Designing an antibody Fv against cystatin-B

Target, cystatin-B: MMCGAPSATQPATAEIQAIADKVKSQLEEKENKTFPVFKAVEFKSQVVAGRNLFIKVQVDDDDFVHLRVFESLPHENKPLTLSSYQTNKSRHDELTYF

Starting Fv, with its heavy (HC) and light (LC) chains each numbered sequentially: VH: QVQLQESGPGLVKPSETLSLTCTVSGYSVNGNRAWGWIRQPPGKGLEWIGSINHKEITYYNPSLKTRVTISVDTSKNQFSLKLSSVTAADTAVYYCARIKLRNIGGNIIVPRRIDIWGQGTMVTVSS VL: QSALTQPPSASGSPGQSVTISCTGTSSDIGKYGLVSWYQQHPGKAPKLMIYEGEYNASGVPDRFSGSKSGNTASLTVSGLQAEDEADYYCSSAADGNTYVFGGGTKLTVL

Predicted complex (target, then binder):
């Protein structure tokens, strides 16, 4: 399956926030901490067999994480997967492919 | 609002261990920050001692590394400094600090800035 | 000998501008560009003024400004006031996940 380039960066929507919330526990487990603030602010998408979502999430004042979330095709009914992430990002760090 | 308060003995004898605790209020020591110690001898400049992050990874000033231990007690929301084998040269004001980190790409995370300082506590090393 | 080089003193008259330099290496300022400036009045803890070489910390007036280029950073204090008389320290991230300070500059307002 061919991967497309990621889309332009877009403001987060309620759908994107819901997706972020569903992978929040995976991040908390990997980081061994809780994130009382977890606000999606922007995202990109990339077509794969399903889609990759790259989501910028605010976790504290002037403190962001970038998430890569894999969403399978709708008929596959698979749970969302946190594929990769980057912590300690700033508001101005551009969402990139990673 | 986040506050940091140093506590510990103000007088330590030579060759003994200097031990300080920083109590953090308004923010968890498990937060996405690092926690550090800085000292300033009377009339002199600031010297970074070291830091510890929420994963308990420590980084120390190479000139002090063999004598320094920094640790976290999450149950008390505190972090601590131990400096062994002290001499008169270790007389200084000791500050605890919250350090904001920066991901510079590839999850390489480095100290960005000290955003909160404690008030400082004077420690004198004297017989 | 500090890791970052600052002039030991600087001075200016009220209303003038003063620039304090901070020179590092390719292992700190030149590599990371994560320079901070701290103001310290006698008997007080340092206060963050500038971060990442150019951004003012919250509540710091615009007459304080910072810049960076290569291995060097600068703090400029314009419209100099008596209350600006203090020690100023630069700092940087450095290799090995360390943090380094300059030797400090005593700013005198004449």
């Amino acid at each position: 399956m061919m991967c497309g380039a990621p889309s332009a960066t877009q403001p987060a929507t309620a759908e994107i926030q819901a997706i972020a919330d569903k992978v929040k526990s995976q991040l908390e487990e990997k980081e061994n901490k809780t994130f009382p603030v977890f606000k999606a602010v922007e995202f990109k998408s990339q077509v794969v067999a399903g889609r990759n979502l790259f989501i910028k999430v605010q976790v504290d004042d002037d403190d962001f994480v970038h998430l890569r979330v894999f969403e399978s095709l709708p008929h596959e009914n698979k749970p969302l997967t946190l594929s990769s992430y980057q912590t300690n990002k700033s508001r101005h760090d551009e969402l990139t492919y990673f | 609002q986040v506050q940091l308060q140093e506590s510990g003995p103000g007088l330590v004898k030579p060759s003994e261990t200097l031990s300080l605790t920083c109590t953090v209020s308004g923010y968890s020591v498990n937060g996405n920050r690092a926690w550090g110690w800085i000292r300033q001898p009377p009339g002199k400049g600031l010297e970074w001692i070291g830091s510890i992050n929420h994963k308990e990874i420590t980084y120390y000033n190479p000139s002090l590394k063999t004598r320094v231990t920094i640790s976290v007690d999450t149950s008390k929301n505190q972090f601590s400094l131990k400096l062994s084998s002290v001499t008169a040269a270790d007389t200084a004001v000791y500050y605890c600090a919250r350090i904001k980190l920066r991901n510079i790409g590839g999850n390489i995370i480095v100290p960005r800035r000290i955003d909160i300082w404690g008030q400082g506590t004077m420690v004198t090393v004297s017989s | 000998q500090s890791a970052l080089t600052q002039p030991p003193s600087a001075s200016g008259s009220p209303g003038q501008s003063v620039t304090i330099s901070c020179t590092g290496t390719s292992s700190d300022i030149g590599k990371y560009g994560l320079v901070s400036w701290y103001q310290q009045h006698p008997g007080k803890a340092p206060k963050l003024m500038i971060y990442e070489g150019e951004y003012n910390a919250s509540g710091v007036p615009d007459r304080f400004s910072g810049s960076k280029s290569g291995n060097t950073a600068s703090l400029t204090v314009s419209g100099l006031q008596a209350e600006d008389e203090a020690d100023y320290y630069c700092s940087s991230a450095a290799d090995g996940n360390t943090y380094v300070f300059g030797g400090g500059t005593k700013l005198t307002v004449l």

All structures and outcomes here were computed, and none was confirmed by experiment.

Mutant 1 carried HC N32H/K100R. In CDR-H1, N32 had hydrogen-bonded to target D63 and N88; in CDR-H3, K100 had salt-bridged target D62 and bonded to the D61 and D62 backbones. The pair was predicted to be binding-neutral, so the starting Fv remained the incumbent. The histidine rested against target T87, while the arginine kept the salt bridge and the D61 bond, probably standing in adequately for lysine.

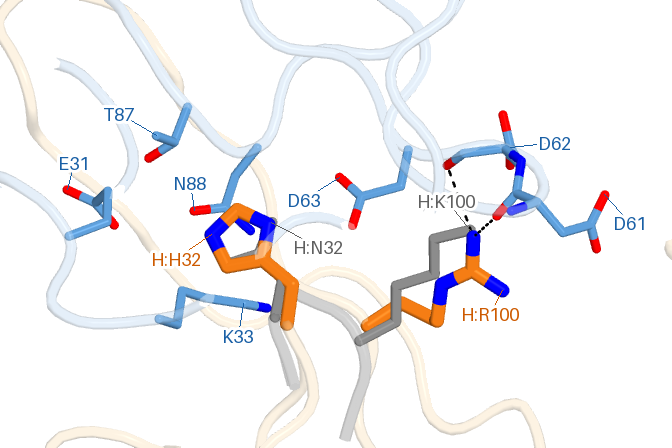
HC N32H/K100R near target D61, D62, D63, T87 and N88, with old side chains gray, new ones orange and target residues blue. Throughout, dashed lines are the polar contacts of just the one model drawn; a bond that most other predictions lack is treated as absent in the text.

Mutant 2 carried HC N103Y in CDR-H3. The asparagine had lain along target T87, N88 and K89, hydrogen-bonding to the T87 backbone and pairing main chain to main chain with N88. The edit weakened predicted binding and was dropped. The tyrosine could not be placed reliably, leaving the structural cause uncertain.

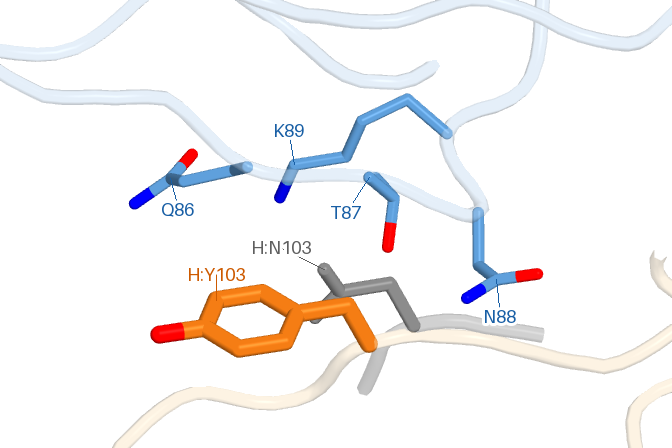
HC N103Y beside target Q86, T87, N88 and K89.

Mutant 3 carried HC N32H alone, replacing the asparagine bonded to target D63 and N88. It was predicted to bind about as tightly as the incumbent and was not kept. This time the histidine leaned on target K33. Either the two hydrogen bonds were worth little, or the new packing offset their loss.

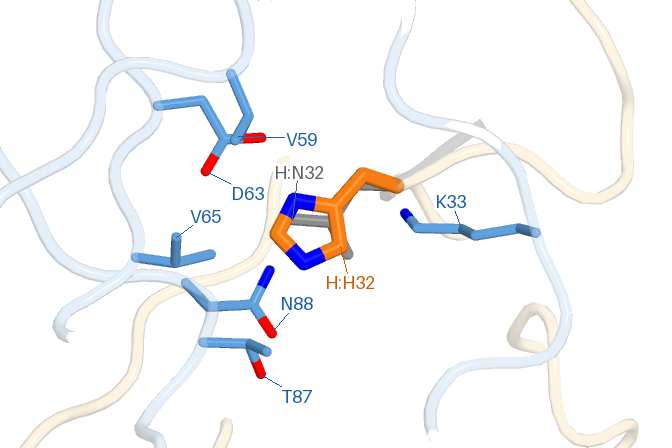
HC N32H among target K33, V59, D63 and N88.

Mutant 4 combined HC N32L/LC Y55R. HC N32 had bonded to target D63 and N88, whereas LC Y55, in CDR-L2, had no persistent partner. The pair was a predicted gain for binding and became the incumbent. The leucine packed against target K33 and F35, while the arginine formed no lasting contact. Elsewhere, HC L101 met target N88, HC K100 gained a salt bridge to target D63, and the bond to the target D61 backbone passed from HC K100 to HC R33. Nonpolar packing by leucine was a plausible cause, but the two edits were not separated.

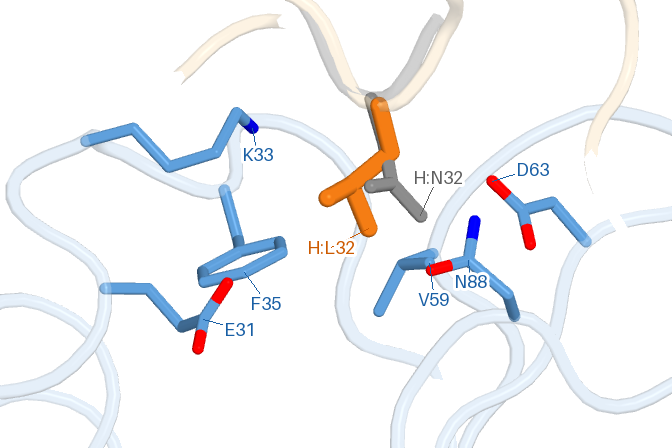
HC N32L among target K33, F35, D63 and N88.

Mutant 5 carried HC L32N/N107G. The leucine had packed against target K33 and F35, and N107 in CDR-H3 had only grazed target Y85 and Q86. The edits weakened modelled binding and were discarded. The restored asparagine recovered its bonds to target D63 and N88, and the glycine made no stable contact. This fitted a preference for leucine at HC 32, although a more flexible CDR-H3 could also have been responsible.

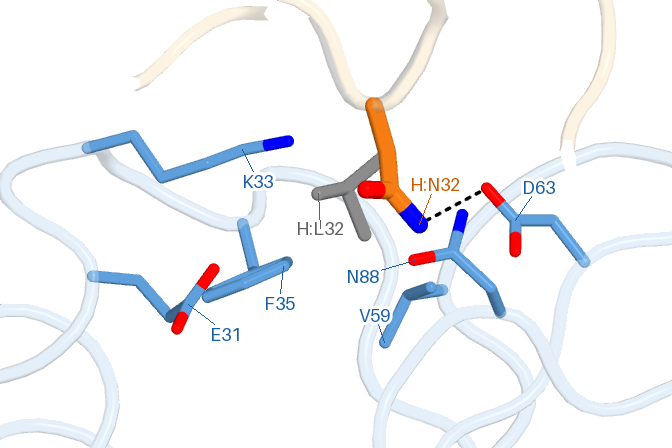
HC L32N among target K33, F35, D63 and N88.

Mutant 6 carried HC G31Y in CDR-H1, where glycine had just brushed target K33. It was predicted to bind more tightly and became the incumbent. The tyrosine packed against target K33, F35, P36 and D60, hydrogen-bonded to the V59 backbone, and used its own backbone to bond with K33. HC L32 shifted from target F35 to V59, D60 and D63. Filling vacant space with a ring apparently outweighed two lost links, from HC H54 to target E31 and from HC K100 to target D63.

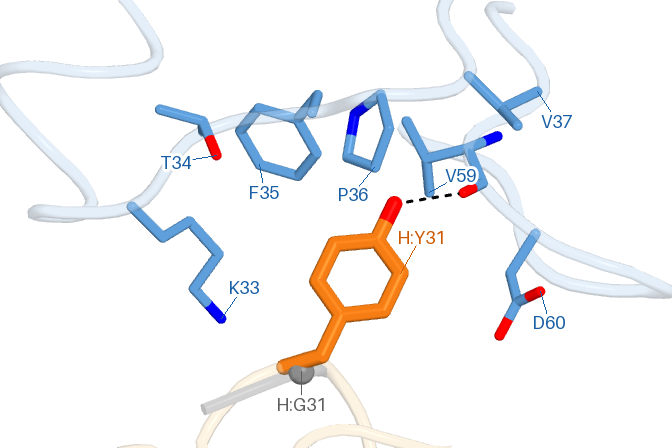
HC G31Y with target K33, F35, P36, V59 and D60.

Mutant 7 carried LC R55K, at an arginine that by then rested against target H92. The edit was computed to be binding-neutral, and arginine stayed. The lysine had no consistent contact, suggesting that the touch on H92 contributed little.

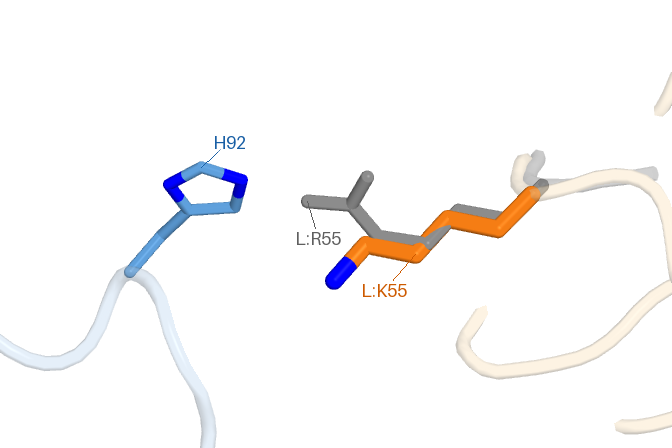
LC R55K near target H92.

Mutant 8 carried HC Y27F in CDR-H1. The tyrosine had hydrogen-bonded to target D60 and packed against it. Removing the hydroxyl weakened predicted binding, and the incumbent stood. Phenylalanine scarcely reached D60, and HC Y31 lost its backbone bond to target K33. The hydroxyl probably both engaged the carboxylate and steadied the loop.

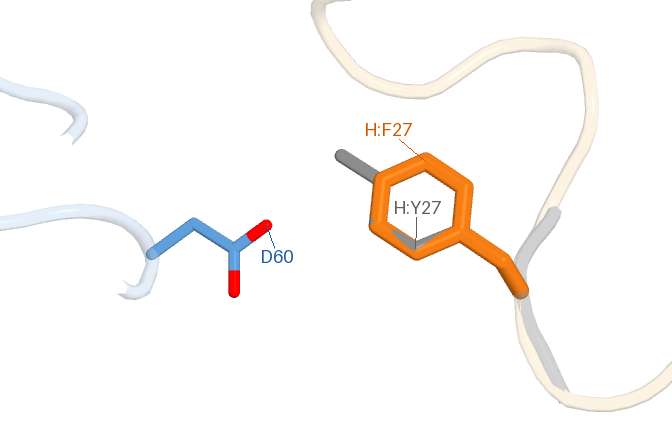
HC Y27F beside target D60.

Mutant 9 carried HC R113Y in CDR-H3. The arginine, salt-bridged to target D62 in the starting Fv, only skimmed it in the incumbent. Predicted tightness was essentially unchanged, and the edit was not adopted. The tyrosine found no regular partner, consistent with a position that had become peripheral.

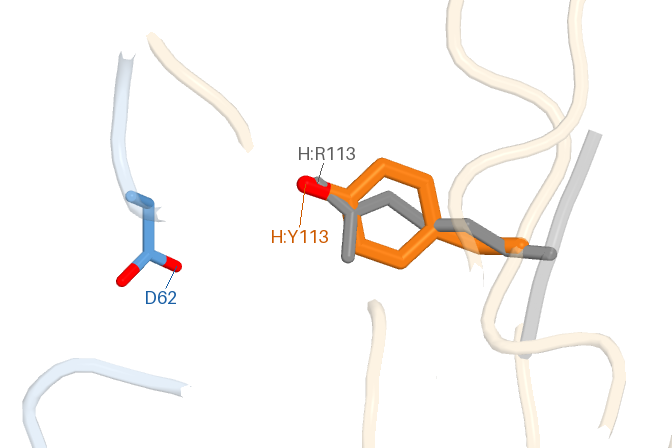
HC R113Y near target D62.

Mutant 10 carried HC K55W in CDR-H2, where lysine had formed a salt bridge with E31 on the target's helix. The edit was a predicted gain for binding and entered the incumbent. Tryptophan hydrogen-bonded to target E31 and packed against both E31 and T87. New hydrogen bonds joined the HC N30 backbone to target K33, and both HC H54 and the HC L32 backbone to target N88. The indole seemingly preserved a polar link while spanning helix and loop, which may have seated the neighboring residues more closely.

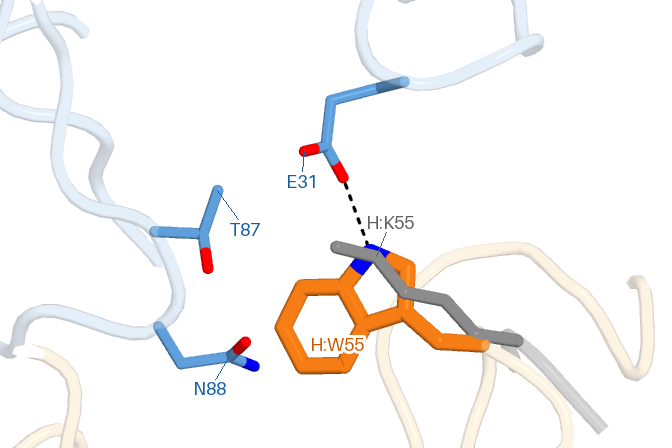
HC K55W with target E31, T87 and N88.

Mutant 11 carried HC L101F in CDR-H3, at a leucine lying against target N88. The edit greatly weakened predicted binding and was rejected. The ring made only marginal contact with N88. The backbone bonds from HC N30 and L32 disappeared, as did the packing of HC L32 against target D60. The larger, flatter side chain probably fitted poorly and disturbed CDR-H1.

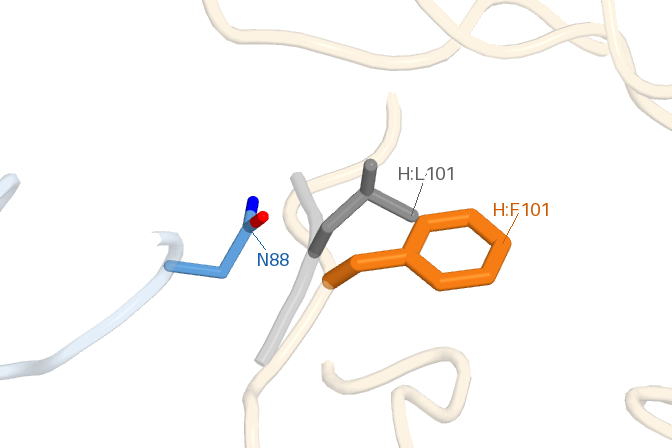
HC L101F beside target N88.

Mutant 12 carried HC L101I, replacing the same leucine against target N88. It was expected to bind with much the same tightness, and leucine was retained. Isoleucine preserved the contact, although HC I109 lost its own with N88. The site appeared to accept different branching in an aliphatic side chain of equal size.

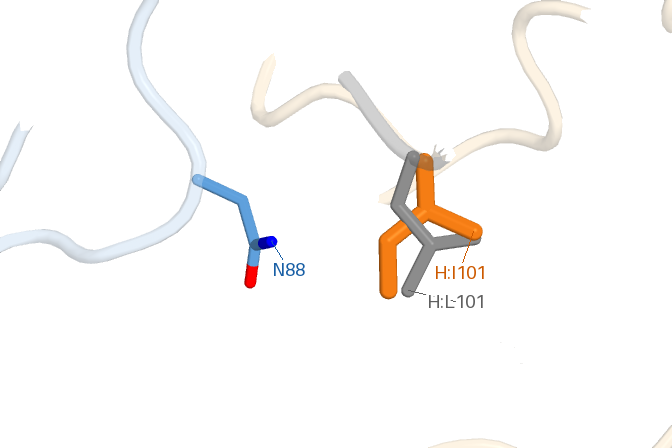
HC L101I beside target N88.

Mutant 13 carried HC W55N. The tryptophan had bonded to target E31 and covered E31 and T87. The edit was a predicted loss for binding, so tryptophan stayed. Asparagine held no lasting contact, and the three neighboring hydrogen bonds that had arrived with tryptophan vanished. Although able to donate a hydrogen bond, it was probably too short to bridge the site.

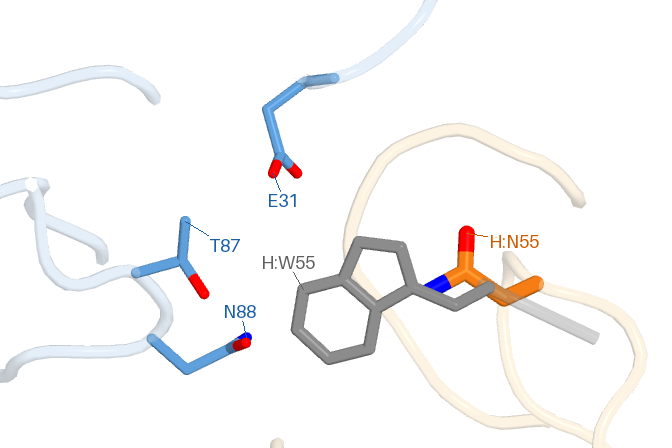
HC W55N with target E31, T87 and N88.

Mutant 14 repeated HC Y27F on the incumbent containing HC W55, where the tyrosine still bonded to target D60. The edit weakened computed binding and was set aside. Phenylalanine hardly met D60, and both HC N30 and Y31 lost their backbone bonds to target K33. The same result in two backgrounds supported the hydroxyl's role as a loop anchor.

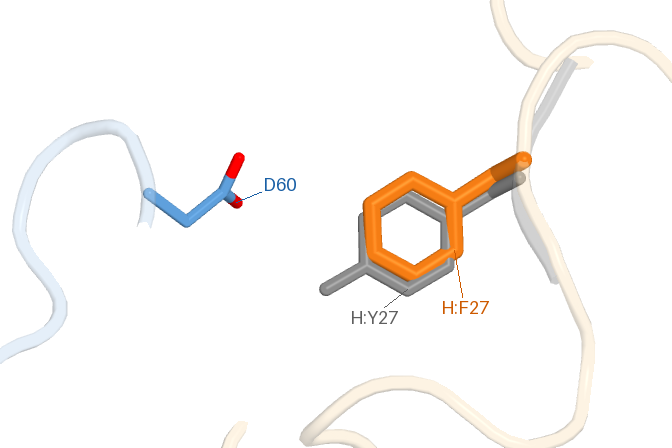
HC Y27F near target D60.

Mutant 15 carried HC K100N. The lysine had formed salt bridges with target D62 and D63, besides packing against D62 and bonding to its backbone. The mutant was predicted to bind about equally tightly, and the incumbent was unchanged. Asparagine kept only a glancing contact with D62. The contacts did not explain this tolerance, though salt bridges often yield little once the cost of shedding water is paid.

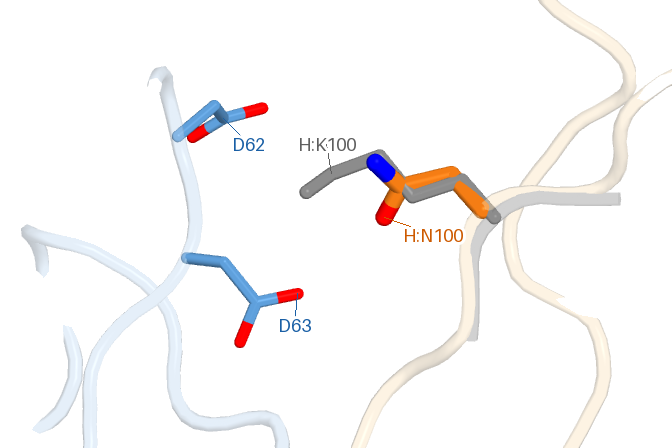
HC K100N beside target D62 and D63.

Mutant 16 carried HC I109Y in CDR-H3, where isoleucine had rested on target N88. The edit was a loss for modelled binding and was not kept. Tyrosine maintained that packing and added a hydrogen bond to target T87, but HC W55 lost its contact with T87. The ring may have competed with the tryptophan for that spot, costing more than its bond returned.

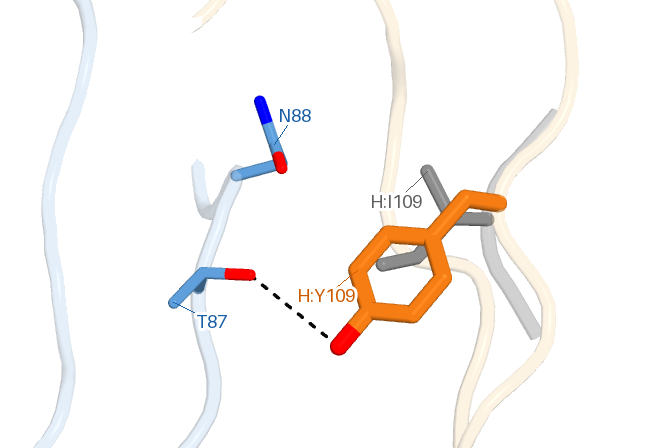
HC I109Y beside target T87 and N88.

The best design overall was mutant 10, which carried HC G31Y/N32L/K55W and LC Y55R. Its predicted binding was far better than that of the starting Fv, and its interface was modelled with moderate confidence.

Final Fv: VH: QVQLQESGPGLVKPSETLSLTCTVSGYSVNYLRAWGWIRQPPGKGLEWIGSINHWEITYYNPSLKTRVTISVDTSKNQFSLKLSSVTAADTAVYYCARIKLRNIGGNIIVPRRIDIWGQGTMVTVSS VL: QSALTQPPSASGSPGQSVTISCTGTSSDIGKYGLVSWYQQHPGKAPKLMIYEGERNASGVPDRFSGSKSGNTASLTVSGLQAEDEADYYCSSAADGNTYVFGGGTKLTVL

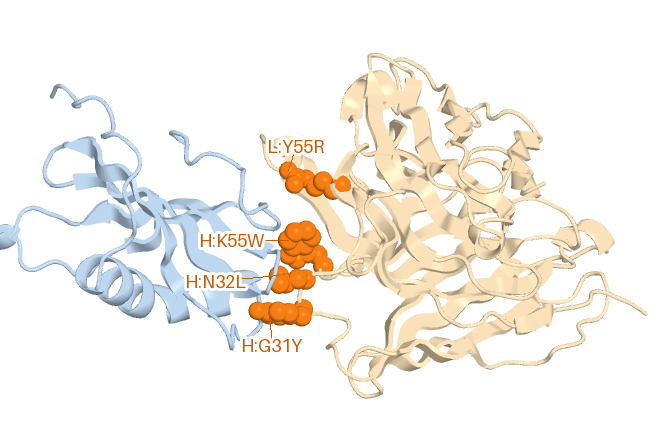
The final complex, with cystatin-B pale blue, the Fv pale orange and the side chains changed from the start as orange spheres.

Against cystatin-B, the predictions favored aromatic side chains that could also donate a hydrogen bond at three positions: tyrosine at HC 27 for target D60, tyrosine at HC 31 across target K33, F35 and P36, and tryptophan at HC 55 between target E31 and T87. Leucine appeared to suit HC 32, although it was never tested alone. Around target N88, they favored aliphatic residues, with leucine or isoleucine at HC 101 and isoleucine at HC 109, along with asparagine at HC 103.

HC R33, R102 and R112 paired with the target's aspartates but were never edited, so their worth remained unknown. The substitutions tried at HC 100 and HC 113, and lysine for arginine at LC 55, made little difference. The predictions argued against removing the HC Y27 hydroxyl, shrinking HC W55 to a short polar residue, or putting aromatic bulk at HC 103, HC 109 and, above all, HC 101.